The target is a nitrate reductase from Hyphomicrobiales, or possibly one domain of that protein, and the binder is a nanobody (VHH) of 117 residues.

Target sequence: MGLLGAFRRRPPADAAARARVAETARRLGGFGPDVTLTVNEIVCADPACPGTETVILIMSPGARSRACKVAKPLDAVTEEDVAAALEG

Starting nanobody: QLQLVESGGGLVQAGGSMRLSCAASGGIKFFAVGWHRQAPGKQRELVAAIHRDETKYDDSVKGRFTISRDNTKNTVYLQMNSLKVEDTAVYYCARGWGLDLTNADYWGQGTQVTVSS

A model of the two together, with the target as the first chain:
């Protein structure tokens, strides 16, 4: 296990959920591999907010970036939620 | 990756009508979609755009051109009526984030419209 074990890193608990939401957004929006998608969960302080929300940042080369929000924690985000967020 | 394919262009007499179609390989209902045109020796200019239920037209085409879309077919249409020789151009379909389409993220390859007198 010595040196080979040192190359493994346990991803953050939410890494798979971020990847799932990012891939969903890429598919629904038809974004090519040159578009950067980042997905983050943030804490919101607004009394109308459920406490956490998910932000999808879409950065296309040569185009204006866009932030799309889902008022759900990352693990609860569905495909329908992503579609609605893209629609804005 | 999204692809946009224009069709419907060709030769038409002045005063005539023509409908352009832009077929998308996926998700256009979530975005602004529209048409630019470029005449020889001129800069590409916005013709019409649609986002949700809002539309925008260049002043030179208002009342003559109508943009619409069918989200079930991922297709955008440009109905062009009362065509003039100055409407002769290559027409490009584009998708972007707002009705100005200045930062469009995908473009079609274009379709030629030629208006003869």
């Amino acid at each position: 296990m010595g040196l080979l074990g040192a190359f493994r890193r346990r991803p953050p608990a939410d890494a798979a959920a971020r990847a799932r939401v990012a891939e969903t957004a890429r598919r629904l929006g038809g974004f090519g591999p040159d578009v950067t998608l980042t997905v983050n969960e943030i804490v919101c302080a607004d009394p109308a907010c459920p406490g956490t929300e998910t932000v999808i940042l879409i950065m296309s080369p040569g185009a204006r970036s866009r932030a799309c929000k889902v008022a759900k924690p990352l693990d609860a985000v569905t495909e329908e939620d992503v579609a609605a967020a893209l629609e804005g | 990756q999204l692809q946009l394919v224009e069709s419907g262009g060709g030769l038409v007499q002045a005063g005539g009508s023509m409908r352009l179609s832009c077929a998308a390989s996926g998700g256009i209902k979530f975005f602004a979609v529209g048409w630019h045109r470029q005449a020889p020796g001129k800069q590409r200019e916005l013709v019409a755009a649609i986002h949700r239920d809002e539309t925008k037209y260049d002043d030179s085409v208002k009342g003559r051109f109508t943009i619409s879309r069918d989200n079930t077919k991922n297709t955008v249409y440009l109905q062009m009526n009362s065509l003039k020789v100055e409407d002769t151009a290559v027409y490009y379909c584009a998708r972007g984030w707002g009705l100005d389409l200045t930062n469009a993220d995908y473009w079609g390859q274009g379709t030629q419209v030629t208006v003869s007198s």

Residues are numbered sequentially along each chain, not by an antibody scheme. The site on the target comprises helical residues L28 and G29, the following loop from G30 to V35, a second helix bearing A83, L86 and E87, and a region of strands and loop that includes I58, R64, R66 and C68. Every structure and binding effect described here is computed rather than measured.

In the starting nanobody, F30 and F31 of CDR1 and W97, N103 and Y106 of CDR3 rest against this surface, as do framework residues Q1 and L2. Binder L2, R52, R95 and Y106 form hydrogen bonds with the target backbone.

## G27->K/Y106->Q

Per the model, binding after G27->K/Y106->Q moves sharply downward from the starting design. Binder G27 only grazes target L28 and G29, whereas Y106 lies against target F31 and hydrogen-bonds to the backbone of G30 and G32. Glutamine keeps a polar tip but gives up the ring, a plausible cost. The mutant has no reliable placement, however, and the two mutations cannot be separated.

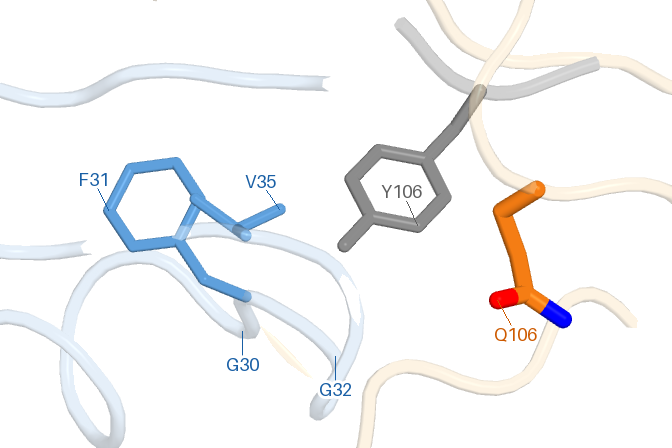
Y106->Q is shown with the old side chain in gray, the new one in orange, and target G30, F31, G32 and V35 in blue. Each close-up shows one of several predicted models, with close polar atoms joined by dashes; some don't hold up in repeat predictions, and the text doesn't count them.

## H51->F/N103->F

The predicted effect of H51->F/N103->F is reduced target engagement relative to the starting design. Binder H51, in CDR2, has marginal contact with target E87, and N103 rests against target R64. Phenylalanine offers neither charged neighbor a conventional hydrogen bond, which may matter, although the mutant's own contacts are uncertain.

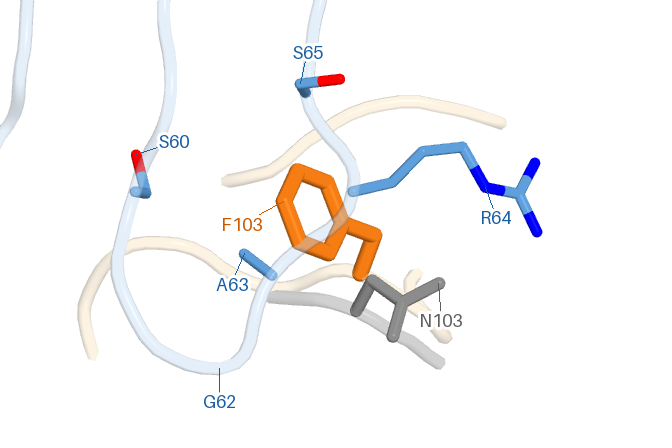
N103->F is overlaid on the earlier pose near target S60, A63 and R64.

## F30->W/H51->Y

Introducing F30->W/H51->Y brings a steep decline in modelled binding. Binder F30 sits against L28, A83 and E87 of the target helices, and H51 lightly touches the same E87. Enlarging both residues could crowd this patch, but no dependable pose is available to confirm it.

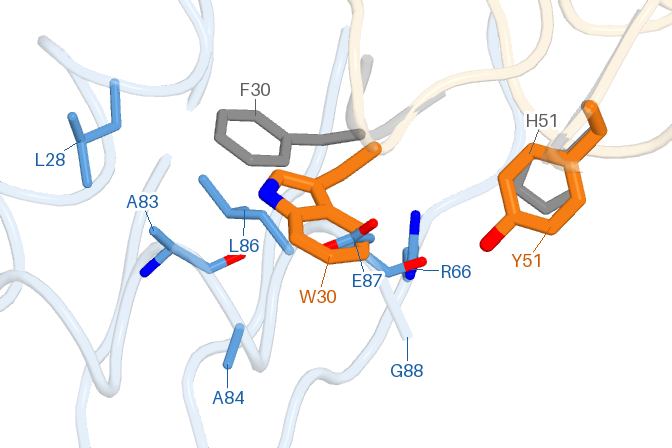
F30->W/H51->Y is overlaid on the earlier pose beside target L28, A83, L86 and E87.

## F31->L/R52->G

Against the target, F31->L/R52->G makes for a much worse predicted binder than the starting design. Binder F31 contacts target G29 and F31, while R52, in CDR2, hydrogen-bonds to the backbone of target E87 and G88. Leucine lacks the flat aromatic face, and glycine removes the arginine side chain entirely. Either loss could account for the result, and the new arrangement is unresolved.

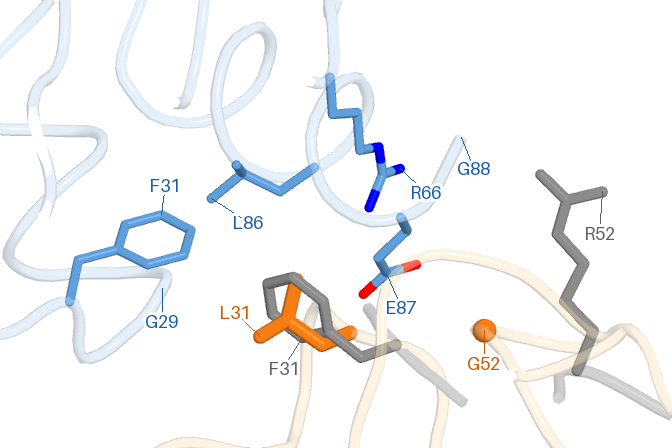
F31->L/R52->G is shown with target G29, F31, E87 and G88.

## G27->S/R52->G

With G27->S/R52->G applied, binding is expected to be reduced, and the mutant cannot be placed with confidence. The binder again loses the arginine that reaches target E87 and G88, while serine adds a small polar group to CDR1 near target L28 and G29. The milder decline suggests that, alongside R52->G, this serine is less costly than leucine at position 31.

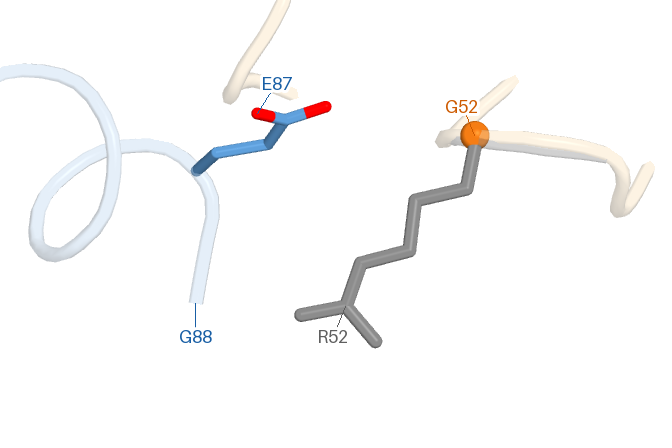
R52->G is overlaid on the earlier pose next to target E87 and G88.

## G27->Y/F31->A

After G27->Y/F31->A, computed binding falls far below that of the starting design. Alanine removes the binder ring that meets target G29 and F31, and tyrosine replaces a flexible glycine at the edge of the interface. A ring elsewhere in CDR1 apparently does not compensate and may itself interfere, though its position cannot be established.

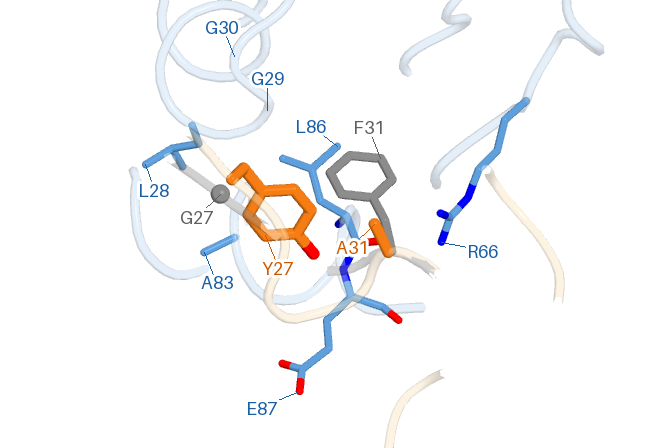
G27->Y/F31->A is overlaid on the earlier pose near target L28, G29, G30 and L86.

## F30->Y/W97->L

The modelled effect of F30->Y/W97->L is greatly reduced engagement, with no trustworthy pose. Tyrosine adds a hydroxyl to the binder ring facing target L28, A83 and E87. Leucine replaces an indole that spans target F31, I58 and R66. The second change is chemically the larger, but this pair alone cannot assign the loss.

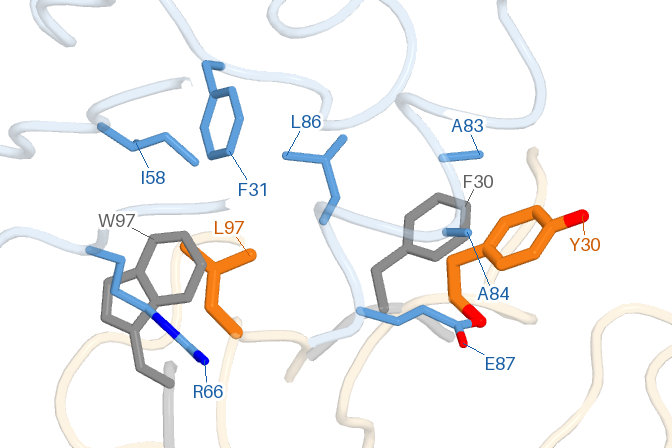
F30->Y/W97->L is shown with target F31, I58, R66, A83 and E87.

## R95->T

Introducing R95->T alone gives a large decline in predicted binding. Binder R95, in CDR3, donates a hydrogen bond to the backbone of target G29, where a helix ends. Exposed carbonyls at such a helix end suit a long, positively charged donor. Threonine is probably too short to substitute, although the mutant's geometry is uncertain.

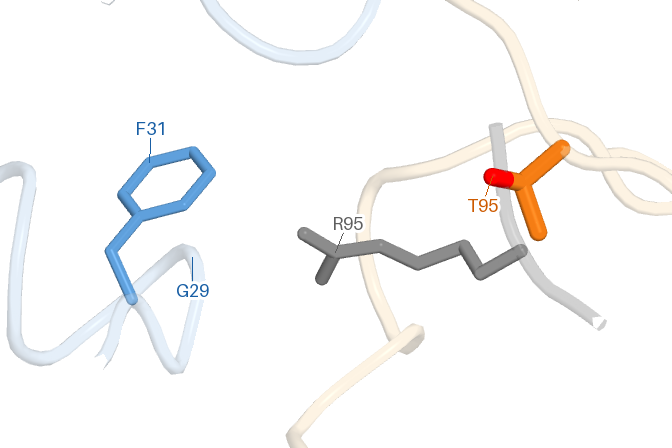
R95->T is shown beside target G29 and F31.

## W97->L

On its own, W97->L makes for a far worse binder in the model, and no clear pose emerges. Leucine is hydrophobic, but it presumably cannot cover target F31, I58 and R66 together as the broad indole does. This mutation could suffice to explain the outcome of F30->Y/W97->L, leaving the effect of that tyrosine open.

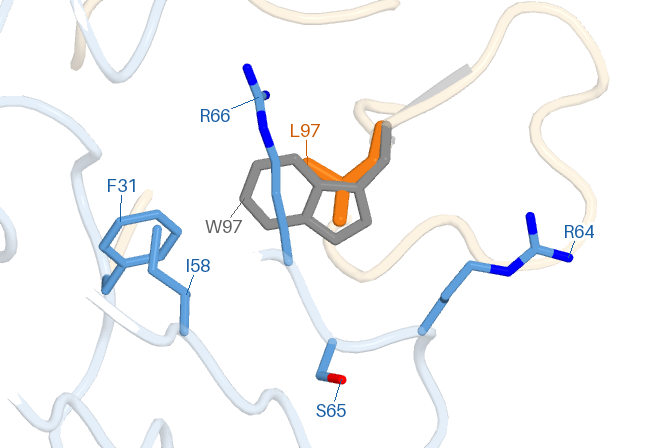
W97->L is overlaid on the earlier pose against target F31, I58 and R66.

## Y106->T

With Y106->T applied, predicted binding is strongly reduced. Threonine retains a hydroxyl but lacks the ring and reach with which binder Y106 engages target F31 and the backbone of G30 and G32. Its own contacts are undetermined, but the result suggests that a polar group alone is insufficient here.

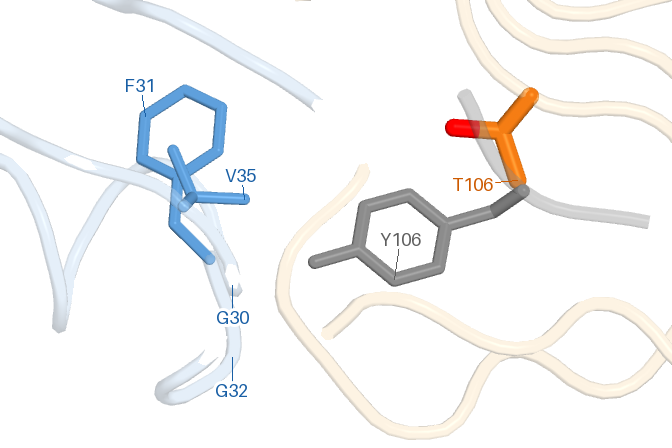
Y106->T is shown with target G30, F31, G32 and V35.

## F30->I

Per the model, binding after F30->I moves upward from the starting design. Binder I30 keeps the contacts with target A83 and E87 and exchanges L28 for L86. A branched aliphatic side chain appears to fit this helical surface well, so a ring is not required. The mutation is carried forward in the best design so far.

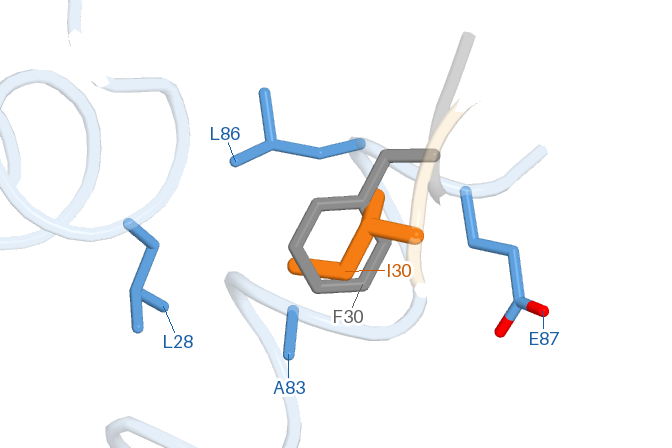
F30->I is shown against target L28, A83, L86 and E87.

## H51->K/T102->D

The predicted effect of adding H51->K/T102->D is improved engagement. Where histidine only brushed target E87, binder K51 lies against it and hydrogen-bonds to its backbone. In CDR3, T102 had no steady partner, whereas D102 forms a salt bridge with target R64. Both new charges complement their surroundings, and neither can be credited alone.

Elsewhere, binder F31 loses a contact with target L86, and R52 loses its backbone hydrogen bonds to target E87 and G88. Both mutations nevertheless join I30 in the best design so far.

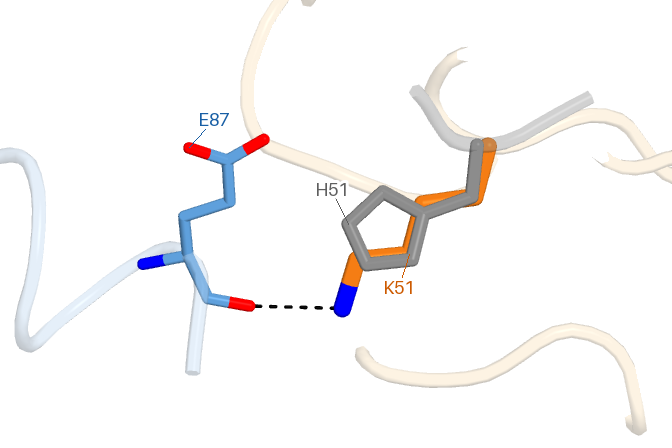
H51->K is shown next to target E87.

## R52->K/N103->W

Introducing R52->K/N103->W into this design brings a decline in computed binding. Like arginine, binder K52 rests on target E87 and forms a salt bridge with it. W103 contacts target A63 and R64 but lacks the asparagine's hydrogen bond to the R64 backbone. That loss may outweigh the added packing, which includes binder W97 against target C68, although the lysine could also contribute.

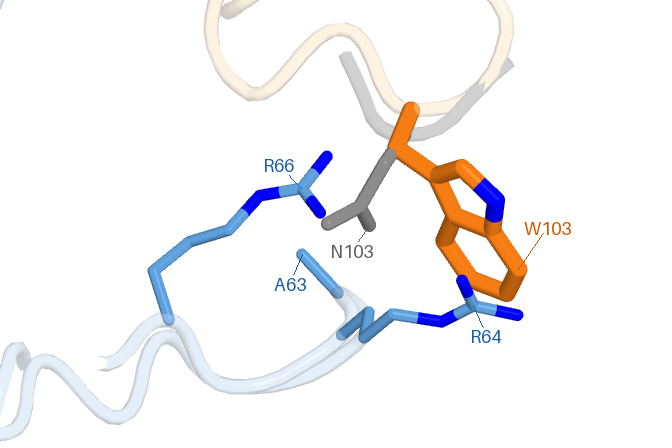
N103->W is shown with target A63, R64 and R66.

## Y57->F/W97->L

Against the target, Y57->F/W97->L makes for a much worse predicted binder than the best design so far. Binder position 57, in CDR2, has no stable target contact with either ring. W97 here covers target F31, I58, R66 and L86, whereas L97 reaches only R66 and E87. The lost hydrophobic contact is the likely cause, consistent with W97->L alone, and a hydrogen bond gained between binder Y106 and the target G30 backbone does not offset it.

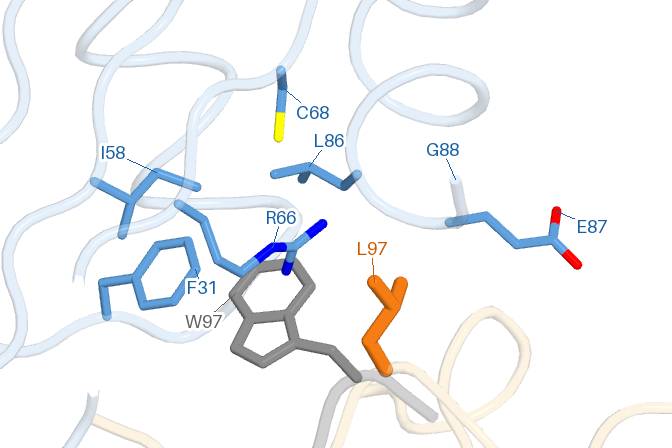
W97->L is shown among target F31, I58, R66, L86 and E87.

## W97->L/D105->R

With W97->L/D105->R applied, binding is expected to be greatly reduced, and the pose is unresolved. Besides removing the indole, this mutant reverses a CDR3 charge that lies at the fringe of target F31, S60 and A63. The arginine does not rescue the leucine mutant, and its own effect remains unknown.

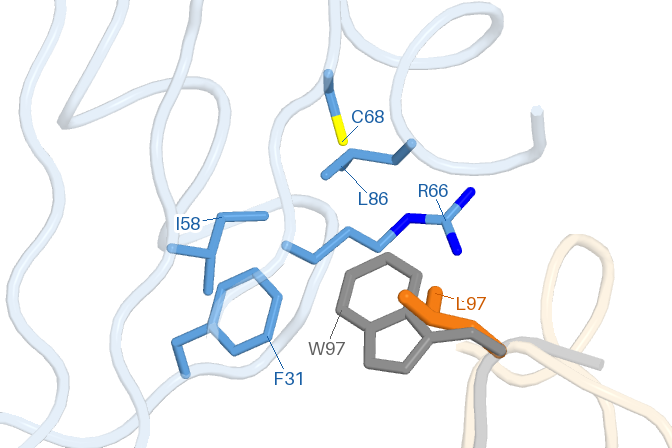
W97->L is overlaid on the earlier pose near target F31, I58, R66, C68 and L86.

## W97->K/Y106->M

After W97->K/Y106->M, modelled binding drops far below that of the best design so far. Both original binder rings contact target F31. Lysine would bring charge to a largely hydrophobic patch beside target R66, and methionine lacks the tyrosine's capacity to donate a side-chain hydrogen bond near target G32. These explanations remain inferences, since the mutant has no reliable placement.

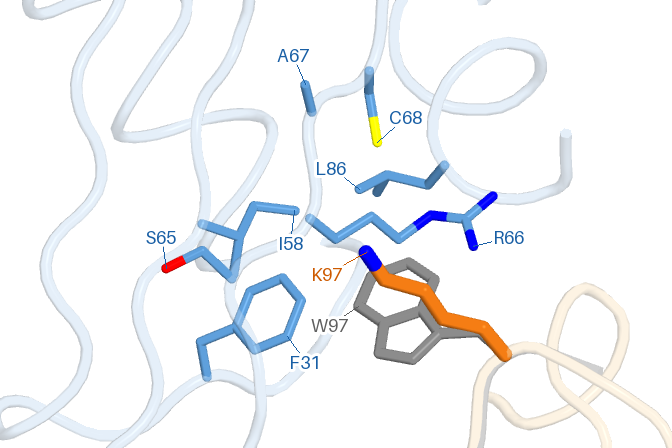
W97->K is overlaid on the earlier pose beside target F31, I58, R66 and L86.

## I30->R/N103->Q

The computed effect of I30->R/N103->Q is sharply reduced engagement. Binder I30 here touches target L86 and E87, and R30 keeps both while adding packing and a backbone hydrogen bond at A83. Binder F31 also gains contact with target F31. Q103, however, meets only target A63, giving up the asparagine's packing and hydrogen bond at R64. That loss, or the cost of partly burying an arginine, may be responsible, but the contacts do not readily explain so large a decline.

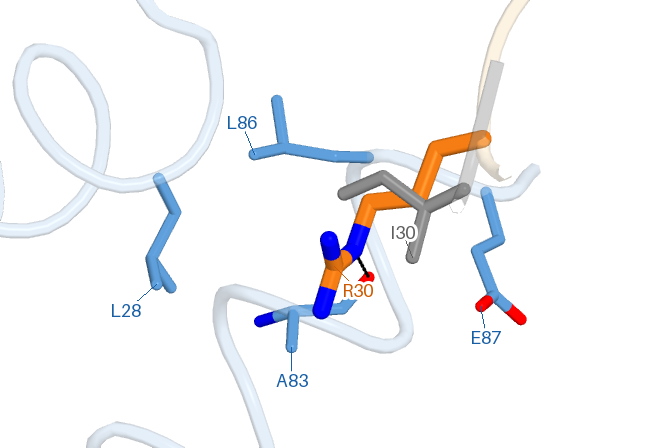
I30->R is shown against target L28, A83, L86 and E87.

## I30->Y/D102->S

Introducing I30->Y/D102->S gives an improvement in predicted binding over the best design so far. Binder Y30 lies across target L28, A83 and E87, where isoleucine met L86 and E87. Binder F31 gains contacts with target F31 and L86, and W97 extends to target C68. S102 has no steady partner, so the salt bridge to target R64 disappears. Broader packing plausibly outweighs that loss, although the mutations are not tested separately. Both are retained.

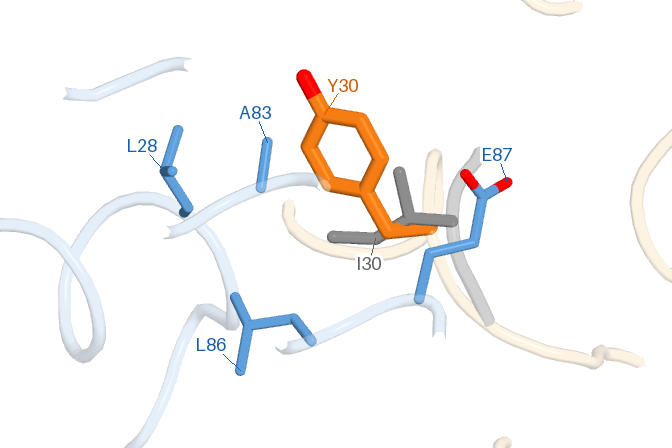
I30->Y is shown against target L28, A83, L86 and E87.

## The resulting design

The best design overall differs from the start by F30->Y/H51->K/T102->S. It is predicted to bind far better than the starting nanobody, with moderate confidence in the modelled interface.

Final nanobody: QLQLVESGGGLVQAGGSMRLSCAASGGIKYFAVGWHRQAPGKQRELVAAIKRDETKYDDSVKGRFTISRDNTKNTVYLQMNSLKVEDTAVYYCARGWGLDLSNADYWGQGTQVTVSS

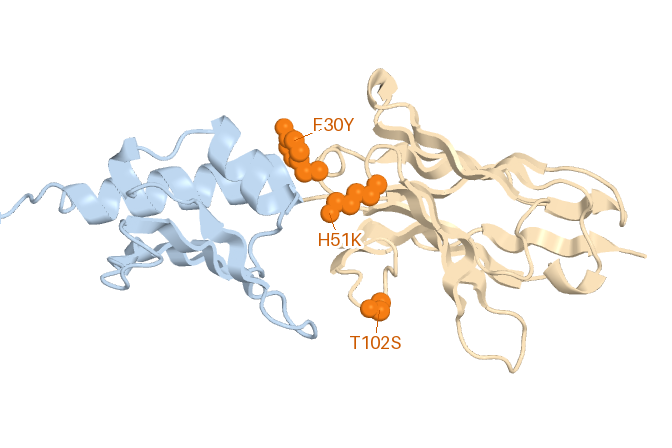
The final complex is shown with the target in pale blue, the binder in pale orange and the side chains that differ from the start as orange spheres.

The predictions favor a binder that surrounds target F31 with aromatic side chains and hydrogen-bonds to the adjacent backbone. The clearest evidence lies in CDR3, where single mutations support a broad indole at 97, a long cationic donor at 95 and a tyrosine at 106. Binder F31 belongs to the same cluster, though it is tested only in pairs, and framework Q1 and L2 complete the contact with the target loop.

Against the target helices, the predictions favor isoleucine or tyrosine at binder position 30, with positively charged K51 and R52 beside target E87. Asparagine appears worth keeping at 103, on paired evidence only, while a salt bridge from 102 is dispensable. Tryptophan or arginine at 30, larger rings at 51 and replacements for G27 occur only in unfavorable pairs and merit caution. Above all, the predictions argue against shortening the binder side chains at 95, 97 and 106.